Reading a nanobody interface against an Hsp20/alpha crystallin family protein

The target is an Hsp20/alpha crystallin family protein from a Bryobacteraceae bacterium. Residues of both chains are numbered sequentially.

Target sequence: MARDREHLPLIYQTLGEPATELAWRPAADIYRTPDGWLLKFELAGVEPEDVSIHVQGCTLTISGVRRDRLADGELRHYSMEISYSRFHRSIQLPSPIDGGSLDVKFHNGILLVRVKNQQEGK

Starting nanobody (the binder): QVQLQESGGGLVQPGGSLRLSCAASGTRYIALYMGWYRQAPGKERELVASIDHDNKTNYAESVEGRFTISRDNVKNTLYLQMNSLKPEDTAMYYCRDRRGTSWGQGTQVTVSS

Predicted structure:
């Protein structure tokens, strides 16, 4: 049974792509730190200049677009699984984050956002 | 929908200095690529300086060595330090991100003898 389904998965992938491929939602890891948070987003193939970050209240939102840089007018699609589209991901944290500092790094398709609640000792 | 607010312009004598500031109003906004642009009357807007997420900077030839772009990750503010100002630097100055959805009101810089 399962092997028959695996023999047919290419047909199902071609015909019945899930609705989630209409809107790319980057994977995220969220770490607690002693003085705040570290958020890590998987943005493989995204250019840094196509990324923006908004912070309001308890919510951090990333947005942007992933472009298919392989441009050739002679290419015909055969099997396409990578989403090249706009993305938008919001993370709601348990406490406000819009009053602290934000440090941002982008390397090898990973976006790191460090949130520090800079209060005591300032 | 983000609105960027420019400030710090004014009237200055040739050879003087000004520091322009740019920040989003109403929210904390961080674009990984930011730039300063200027537009003199009757001319097209031109890029003056840009900075990327690694703090790599680029400058127009006409301002290189005199202007410095920087940003503050604590205040999320973009700056343009303008030194050795010349009359040809007179323009409305704007900040903008890569996504470039709208221009702010800008800040006027006037360099006159």

Every interface and every change in binding described here is computed, by a model that scores predicted structures; nothing has been measured.

True or false: the substitution Tyr29Phe would cost the binder some of its binding to the target. Tyr29 lies in CDR1 of the binder, and in the starting design it rests against the target's Ser52 and His54, both on a strand.

Prediction: True, binding is lost. The model finds no settled position for Phe29, so its contacts cannot be described. Only the hydroxyl is removed, which suggests that this polar group matters beside two polar target residues. The starting design remains the best design so far.

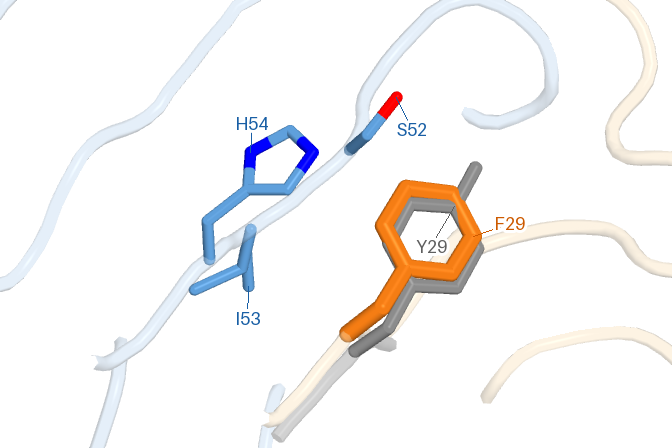
Close-up of Tyr29Phe, with the old side chain in gray, the new one in orange and the target's Ser52, Ile53 and His54 in blue. Each close-up shows one of several predicted models, with close polar atoms joined by dashes; the text follows the consensus of the predictions, so the two can differ.

Is the binding of the binder to the target lower or higher after Thr27Val? Thr27, in CDR1, uses its side chain to hydrogen-bond to the backbone of the target's Val55.

Prediction: Neither; it is essentially the same. Val27 gives up the hydrogen bond and leans on the target's His54 instead, while the binder's Arg28 gains contact with the target's Asp98. The likely reason for the balance is that new nonpolar contact makes up for the lost polar one. The substitution is not carried forward.

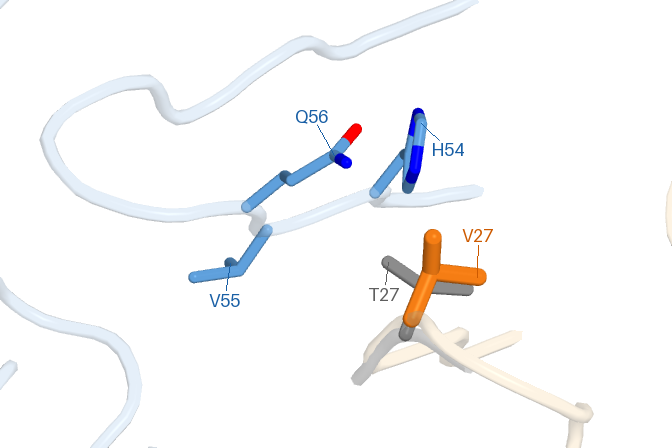
Close-up of Thr27Val with the target's His54, Val55 and Gln56.

Is binding to the target diminished in the Arg98Asn variant? Arg98 belongs to CDR3, and its long side chain lies along the target's Glu49, in a loop.

Prediction: Yes, diminished. Asn98 has no well-defined place in the model. Arginine is positively charged and glutamate negatively charged, so a shorter, neutral side chain probably gives up a favorable attraction. Arg98 stays.

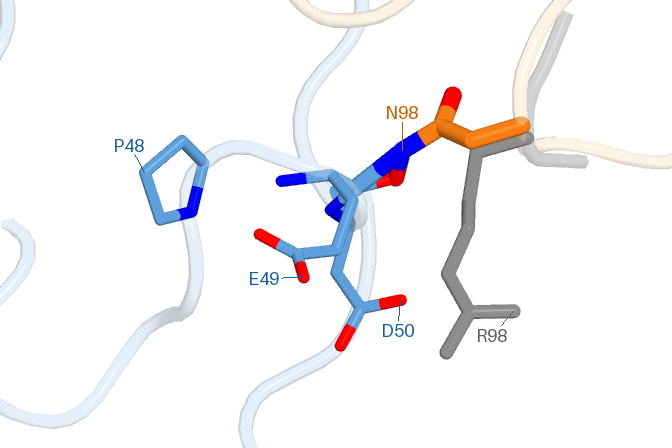
Close-up of Arg98Asn with the target's Pro48, Glu49 and Asp50.

Summarise the binding consequence of the Leu32Ile variant for the target. Leu32, in CDR1, sits among the target's Pro48, Val51, Val104 and Phe106, and its backbone pairs with that of Val51 through hydrogen bonding.

Prediction: Reduced binding. The model does not place Ile32 with confidence. Leucine and isoleucine are equally greasy and equal in size, so the inference is that the shape of the side chain matters in this nonpolar site. Leu32 is kept.

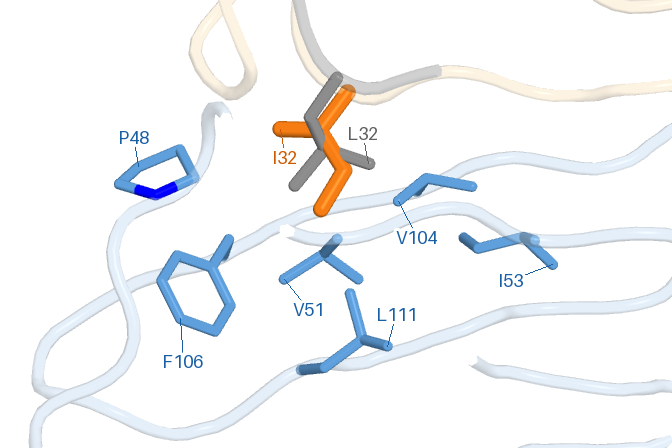
Close-up of Leu32Ile with the target's Pro48, Val51, Ile53, Val104, Phe106 and Leu111.

True or false: Tyr29Asn would cost the binder some of its binding to the target. This variant returns to Tyr29 and its contacts with the target's Ser52 and His54, now replacing the aromatic ring with a small amide.

Prediction: True, binding is lost. Again the new side chain has no dependable position. Phenylalanine keeps the ring without the hydroxyl, asparagine is polar without the ring, and neither is predicted to suffice; the site seems to want both features of tyrosine. The best design so far is still the starting one.

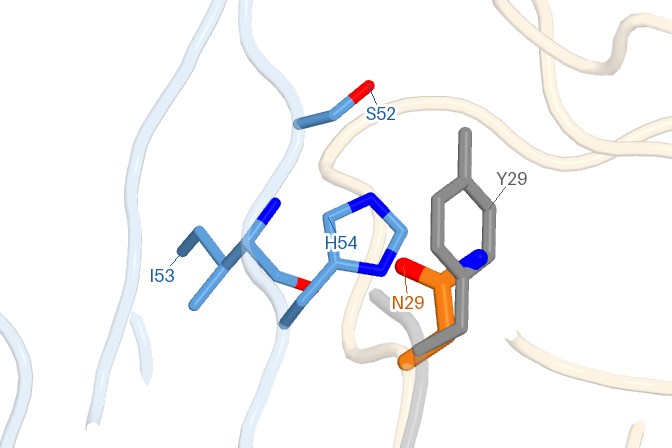
Close-up of Tyr29Asn with the target's Ser52, Ile53 and His54.

Is the binding of the binder to the target lower or higher after Tyr33Val? Tyr33, near the end of CDR1, lies against the target's Glu49.

Prediction: Higher. Val33 keeps contact with Glu49 and adds the neighboring Pro48, and the binder's Leu32 now also reaches the target's Leu111. A compact side chain probably suits this spot better than a large ring. Tyr33Val is carried forward, and the variants that follow contain Val33.

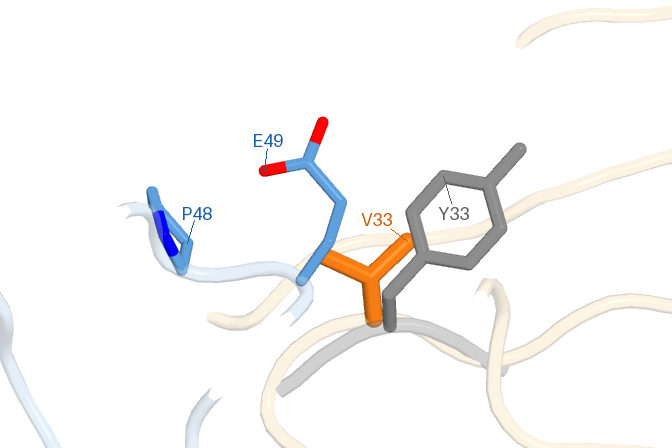
Close-up of Tyr33Val with the target's Pro48 and Glu49.

Is binding to the target diminished in the Arg28Ser variant? In the best design so far, the backbone of Arg28 in CDR1 hydrogen-bonds with that of the target's Val55. Its side chain hydrogen-bonds to the backbone of Gly100 and lies over Leu102.

Prediction: Yes, diminished. Ser28 keeps the backbone pairing and touches Val55, but the contacts with Gly100 and Leu102 disappear. Serine is probably too small and too polar to replace the cover that arginine gives Leu102. Arg28 remains.

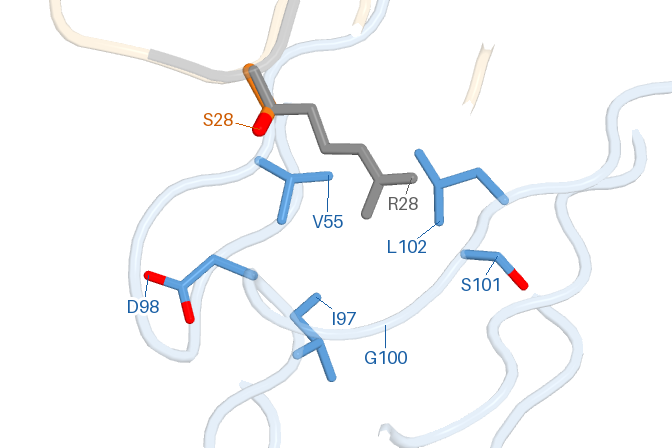
Close-up of Arg28Ser with the target's Val55, Ile97, Asp98, Gly100, Ser101 and Leu102.

Summarise the binding consequence of the Val33Ser variant for the target. Val33, the residue gained earlier, touches the target's Pro48 and Glu49.

Prediction: Unaltered binding. Ser33 keeps Glu49 but loses Pro48, and the binder's Arg28 gains a side-chain hydrogen bond to the backbone of Asp98. Serine, like valine, is small, which fits the idea that compactness counts for more here than greasiness. Val33 stays in the best design so far.

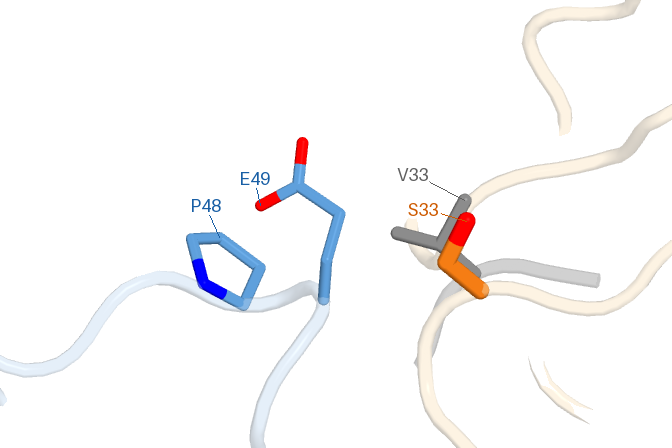
Close-up of Val33Ser with the target's Pro48 and Glu49.

True or false: His53Leu would cost the binder some of its binding to the target. His53, in CDR2, lies against the target's Pro48 and Phe106 and hydrogen-bonds through its side chain to the backbone of Phe106.

Prediction: True, binding is lost. Leu53 turns to Val104 instead, leaving Pro48 and Phe106. Leucine cannot form a side-chain hydrogen bond, and the one contact it gains apparently does not compensate. His53 is retained.

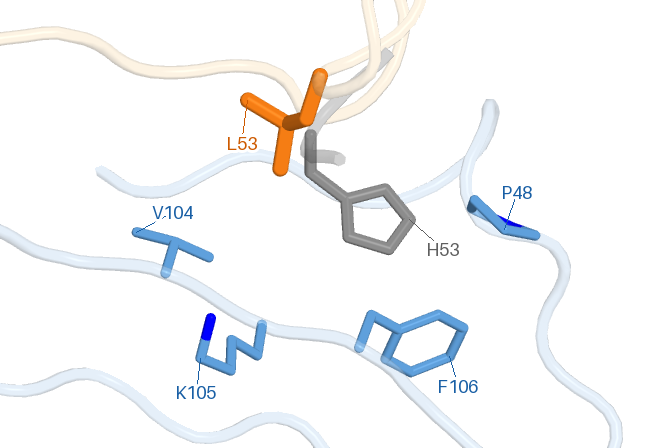
Close-up of His53Leu with the target's Pro48, Val104, Lys105 and Phe106.

Is the binding of the binder to the target lower or higher after Leu32Met? In the best design so far, Leu32 touches the target's Pro48, Val51, Ile53, Val104, Phe106 and Leu111, and keeps its backbone pairing with Val51.

Prediction: Lower. Met32 holds most of these neighbors but loses Ile53 and the backbone pairing. Elsewhere, the binder's Tyr29 gains a hydrogen bond to the target's Ser52, while Val33 loses Pro48. Methionine is nonpolar too, so greasiness alone seems not to be enough; its longer, more flexible chain probably fits less well. Leu32 stays.

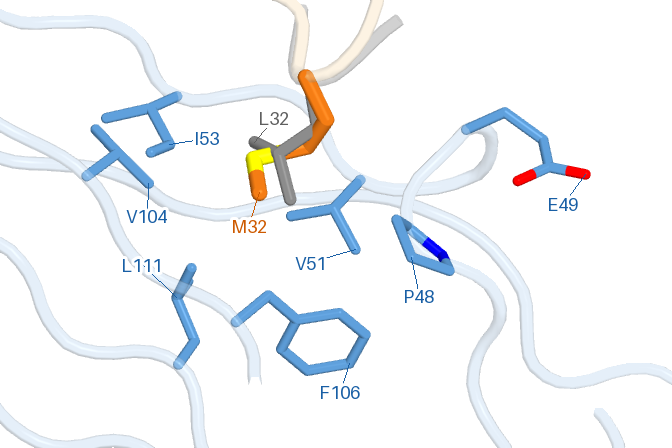
Close-up of Leu32Met with the target's Pro48, Glu49, Val51, Ile53, Val104, Phe106 and Leu111.

Is binding to the target diminished in the Arg28Leu variant? The residue replaced is again Arg28, with its backbone pairing to the target's Val55, its hydrogen bond to the backbone of Gly100 and its contact with Leu102.

Prediction: No, it is undiminished. Leu28 loses the hydrogen bond to Gly100 but keeps the pairing with Val55 and the contact with Leu102, and adds side-chain contact with Val55. Nonpolar contact with these residues probably offsets the lost polar one. With no predicted gain, Arg28 stays.

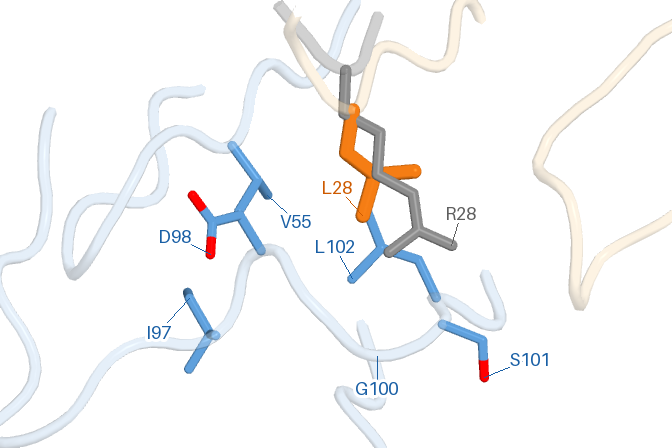
Close-up of Arg28Leu with the target's Val55, Ile97, Asp98, Gly100, Ser101 and Leu102.

Summarise the binding consequence of the Leu32Ile variant for the target, this time made with Val33 already in place. Leu32 now has the wider set of neighbors, including the target's Ile53 and Leu111.

Prediction: Strongly reduced binding. As before, Ile32 finds no reliable position. The loss is large here, and it agrees with the earlier inference that leucine's shape matters at this site. The best design so far is unchanged.

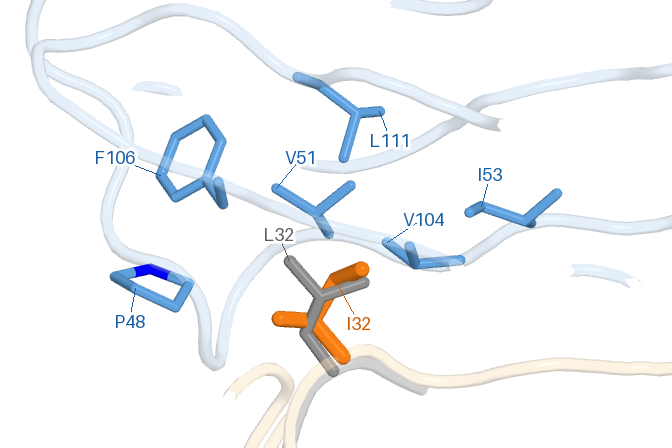
Close-up of Leu32Ile, made with Val33 present, with the target's Pro48, Val51, Ile53, Val104, Phe106 and Leu111.

True or false: Ala31Ile would cost the binder some of its binding to the target. Ala31, in the middle of CDR1, makes only slight contact with the target's Val51 and Ser52.

Prediction: True, and the loss is large. The model cannot place Ile31 confidently. The probable reason is bulk: a much larger side chain may have no room here and could disturb the productive residues on either side. Ala31 stays.

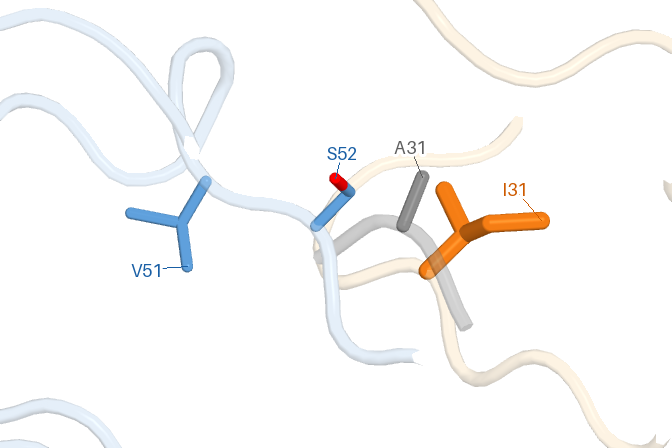
Close-up of Ala31Ile with the target's Val51 and Ser52.

Is the binding of the binder to the target lower or higher after Arg28Ile? Arg28 still pairs with the target's Val55 through the backbone, hydrogen-bonds to the backbone of Gly100 and covers Leu102.

Prediction: Higher. Ile28 keeps the backbone pairing and Leu102, gives up Gly100 and gains contact with Asp98. A nonpolar side chain plausibly suits Leu102, but leucine touches it as well without a predicted gain, so the contacts do not fully explain isoleucine's advantage. Arg28Ile is carried forward alongside Val33.

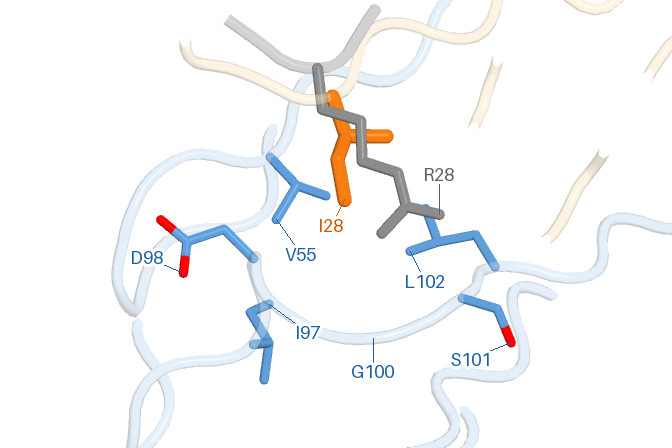
Close-up of Arg28Ile with the target's Val55, Ile97, Asp98, Gly100, Ser101 and Leu102.

Is binding to the target diminished in the Ile30Val variant? Ile30, in CDR1, pairs through its backbone with the target's Ile53, and its side chain touches Leu102 and Val104.

Prediction: No; it is essentially the same. Val30 keeps the backbone pairing and Leu102 but no longer reaches Val104, while the binder's Ile28 gains contact with the target's Val55. Valine is only slightly smaller and just as nonpolar, which probably explains the tolerance. Ile30 stays.

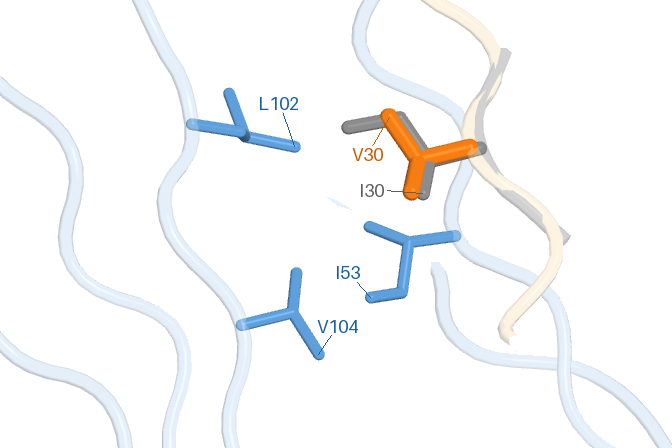
Close-up of Ile30Val with the target's Ile53, Leu102 and Val104.

Summarise the binding consequence of the Thr27Gly variant for the target. In the best design so far, Thr27 hydrogen-bonds to the target's His54 and touches both His54 and Gln56.

Prediction: Unaltered binding. Gly27 has no side chain and only grazes His54 and Val55. Nearby, the backbone of the binder's Gly26 gains a hydrogen bond to His54, and Tyr29 gains contact with the same target residue. These neighbors probably take over what threonine did. Thr27 stays.

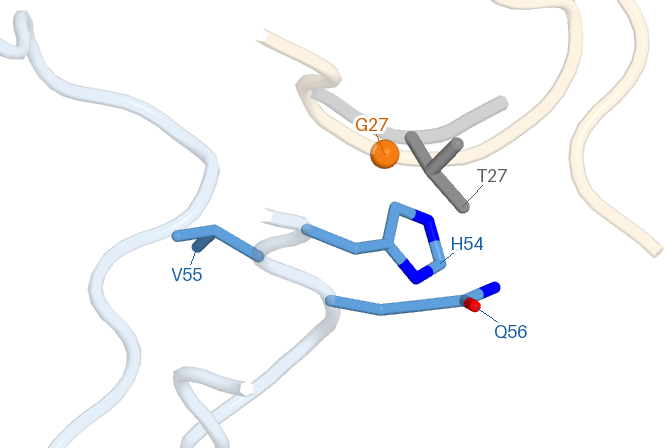
Close-up of Thr27Gly with the target's His54, Val55 and Gln56.

True or false: Thr27Leu would cost the binder some of its binding to the target. The same Thr27, with its hydrogen bond to the target's His54 and its contacts with His54 and Gln56, now gives way to a larger, nonpolar residue.

Prediction: False; binding is retained. Leu27 touches only Gln56, but the backbone of the binder's Gly26 hydrogen-bonds to Gln56, Ile28 gains Val55 and Tyr29 gains His54. Here too, contacts gained by neighbors probably balance those lost. Thr27 stays.

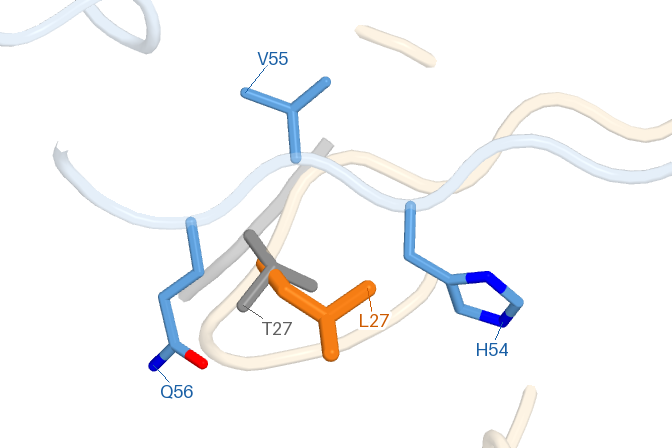
Close-up of Thr27Leu with the target's His54, Val55 and Gln56.

Is the binding of the binder to the target lower or higher after Asp97Gln? Asp97, at the start of the CDR3 contact region, has no lasting contact with the target.

Prediction: Higher. The side chain of Gln97 hydrogen-bonds to the backbone of the target's Glu49 and Val51. A neutral amide can probably make these bonds without bringing a negative charge close to acidic Glu49. Asp97Gln is carried forward.

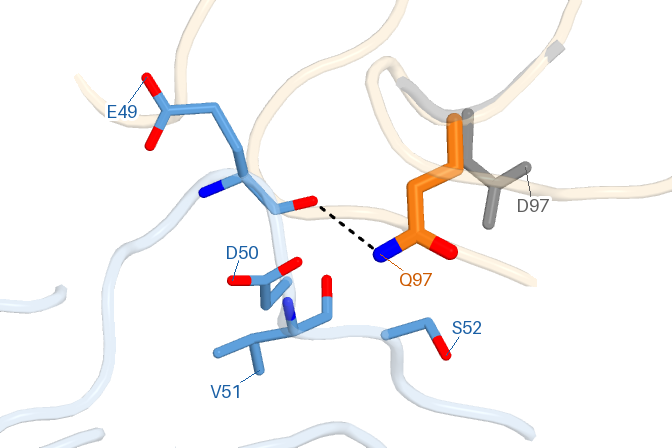
Close-up of Asp97Gln with the target's Glu49, Asp50, Val51 and Ser52.

The best design overall therefore carries Arg28Ile, Tyr33Val and Asp97Gln, and its predicted binding is far better than that of the starting design.

Final nanobody: QVQLQESGGGLVQPGGSLRLSCAASGTIYIALVMGWYRQAPGKERELVASIDHDNKTNYAESVEGRFTISRDNVKNTLYLQMNSLKPEDTAMYYCRQRRGTSWGQGTQVTVSS

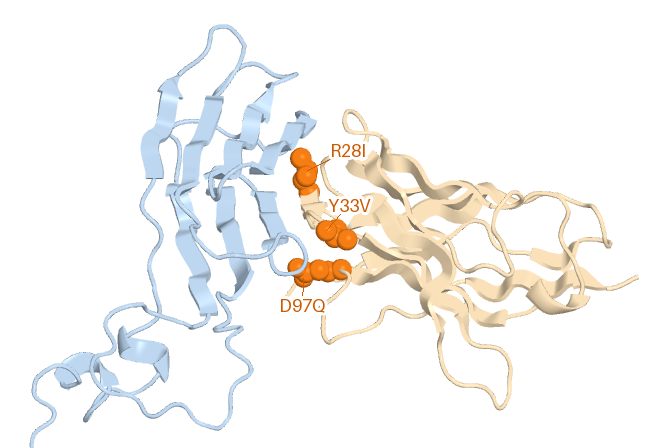
The whole final complex, with the target in pale blue, the binder in pale orange and the side chains that differ from the start as orange spheres.

What does this target want from a binder? The predictions favor a CDR1 that pairs its backbone with the target strand at Val51, Ile53 and Val55 and sets nonpolar side chains against the neighboring surface. Position 32 is the most exacting: leucine is favored in the pocket formed by Pro48, Val51, Val104, Phe106 and Leu111, and neither isoleucine nor methionine replaces it. Position 30 accepts isoleucine or valine. At position 28, isoleucine is favored over arginine and leucine, while serine is too slight.

Tyrosine is favored at position 29, beside Ser52 and His54, since losing either its hydroxyl or its ring is predicted to hurt. Position 33 prefers a small residue to a large ring, and valine and serine serve equally well. Position 31 should probably stay small, though only one larger residue has been tried. Position 27 is forgiving, so it offers little to gain from the residues tested.

Around the loop at Glu47 to Asp50, the predictions favor positive or neutral polar side chains from CDR3: arginine at 98 and glutamine at 97. Arg99 is modelled in salt bridges with Glu47 and Asp50, but it also lies near the target's Arg67 and Arg69, and no variant tests it. In CDR2, histidine at 53 is favored over leucine. Its hydrogen bond to Phe106 is absent from the final model, so its contact with Pro48 and Phe106 may matter as much.

What to avoid, then, is bulk at position 31, a reshaped side chain at 32, and the loss of positive charge at 98.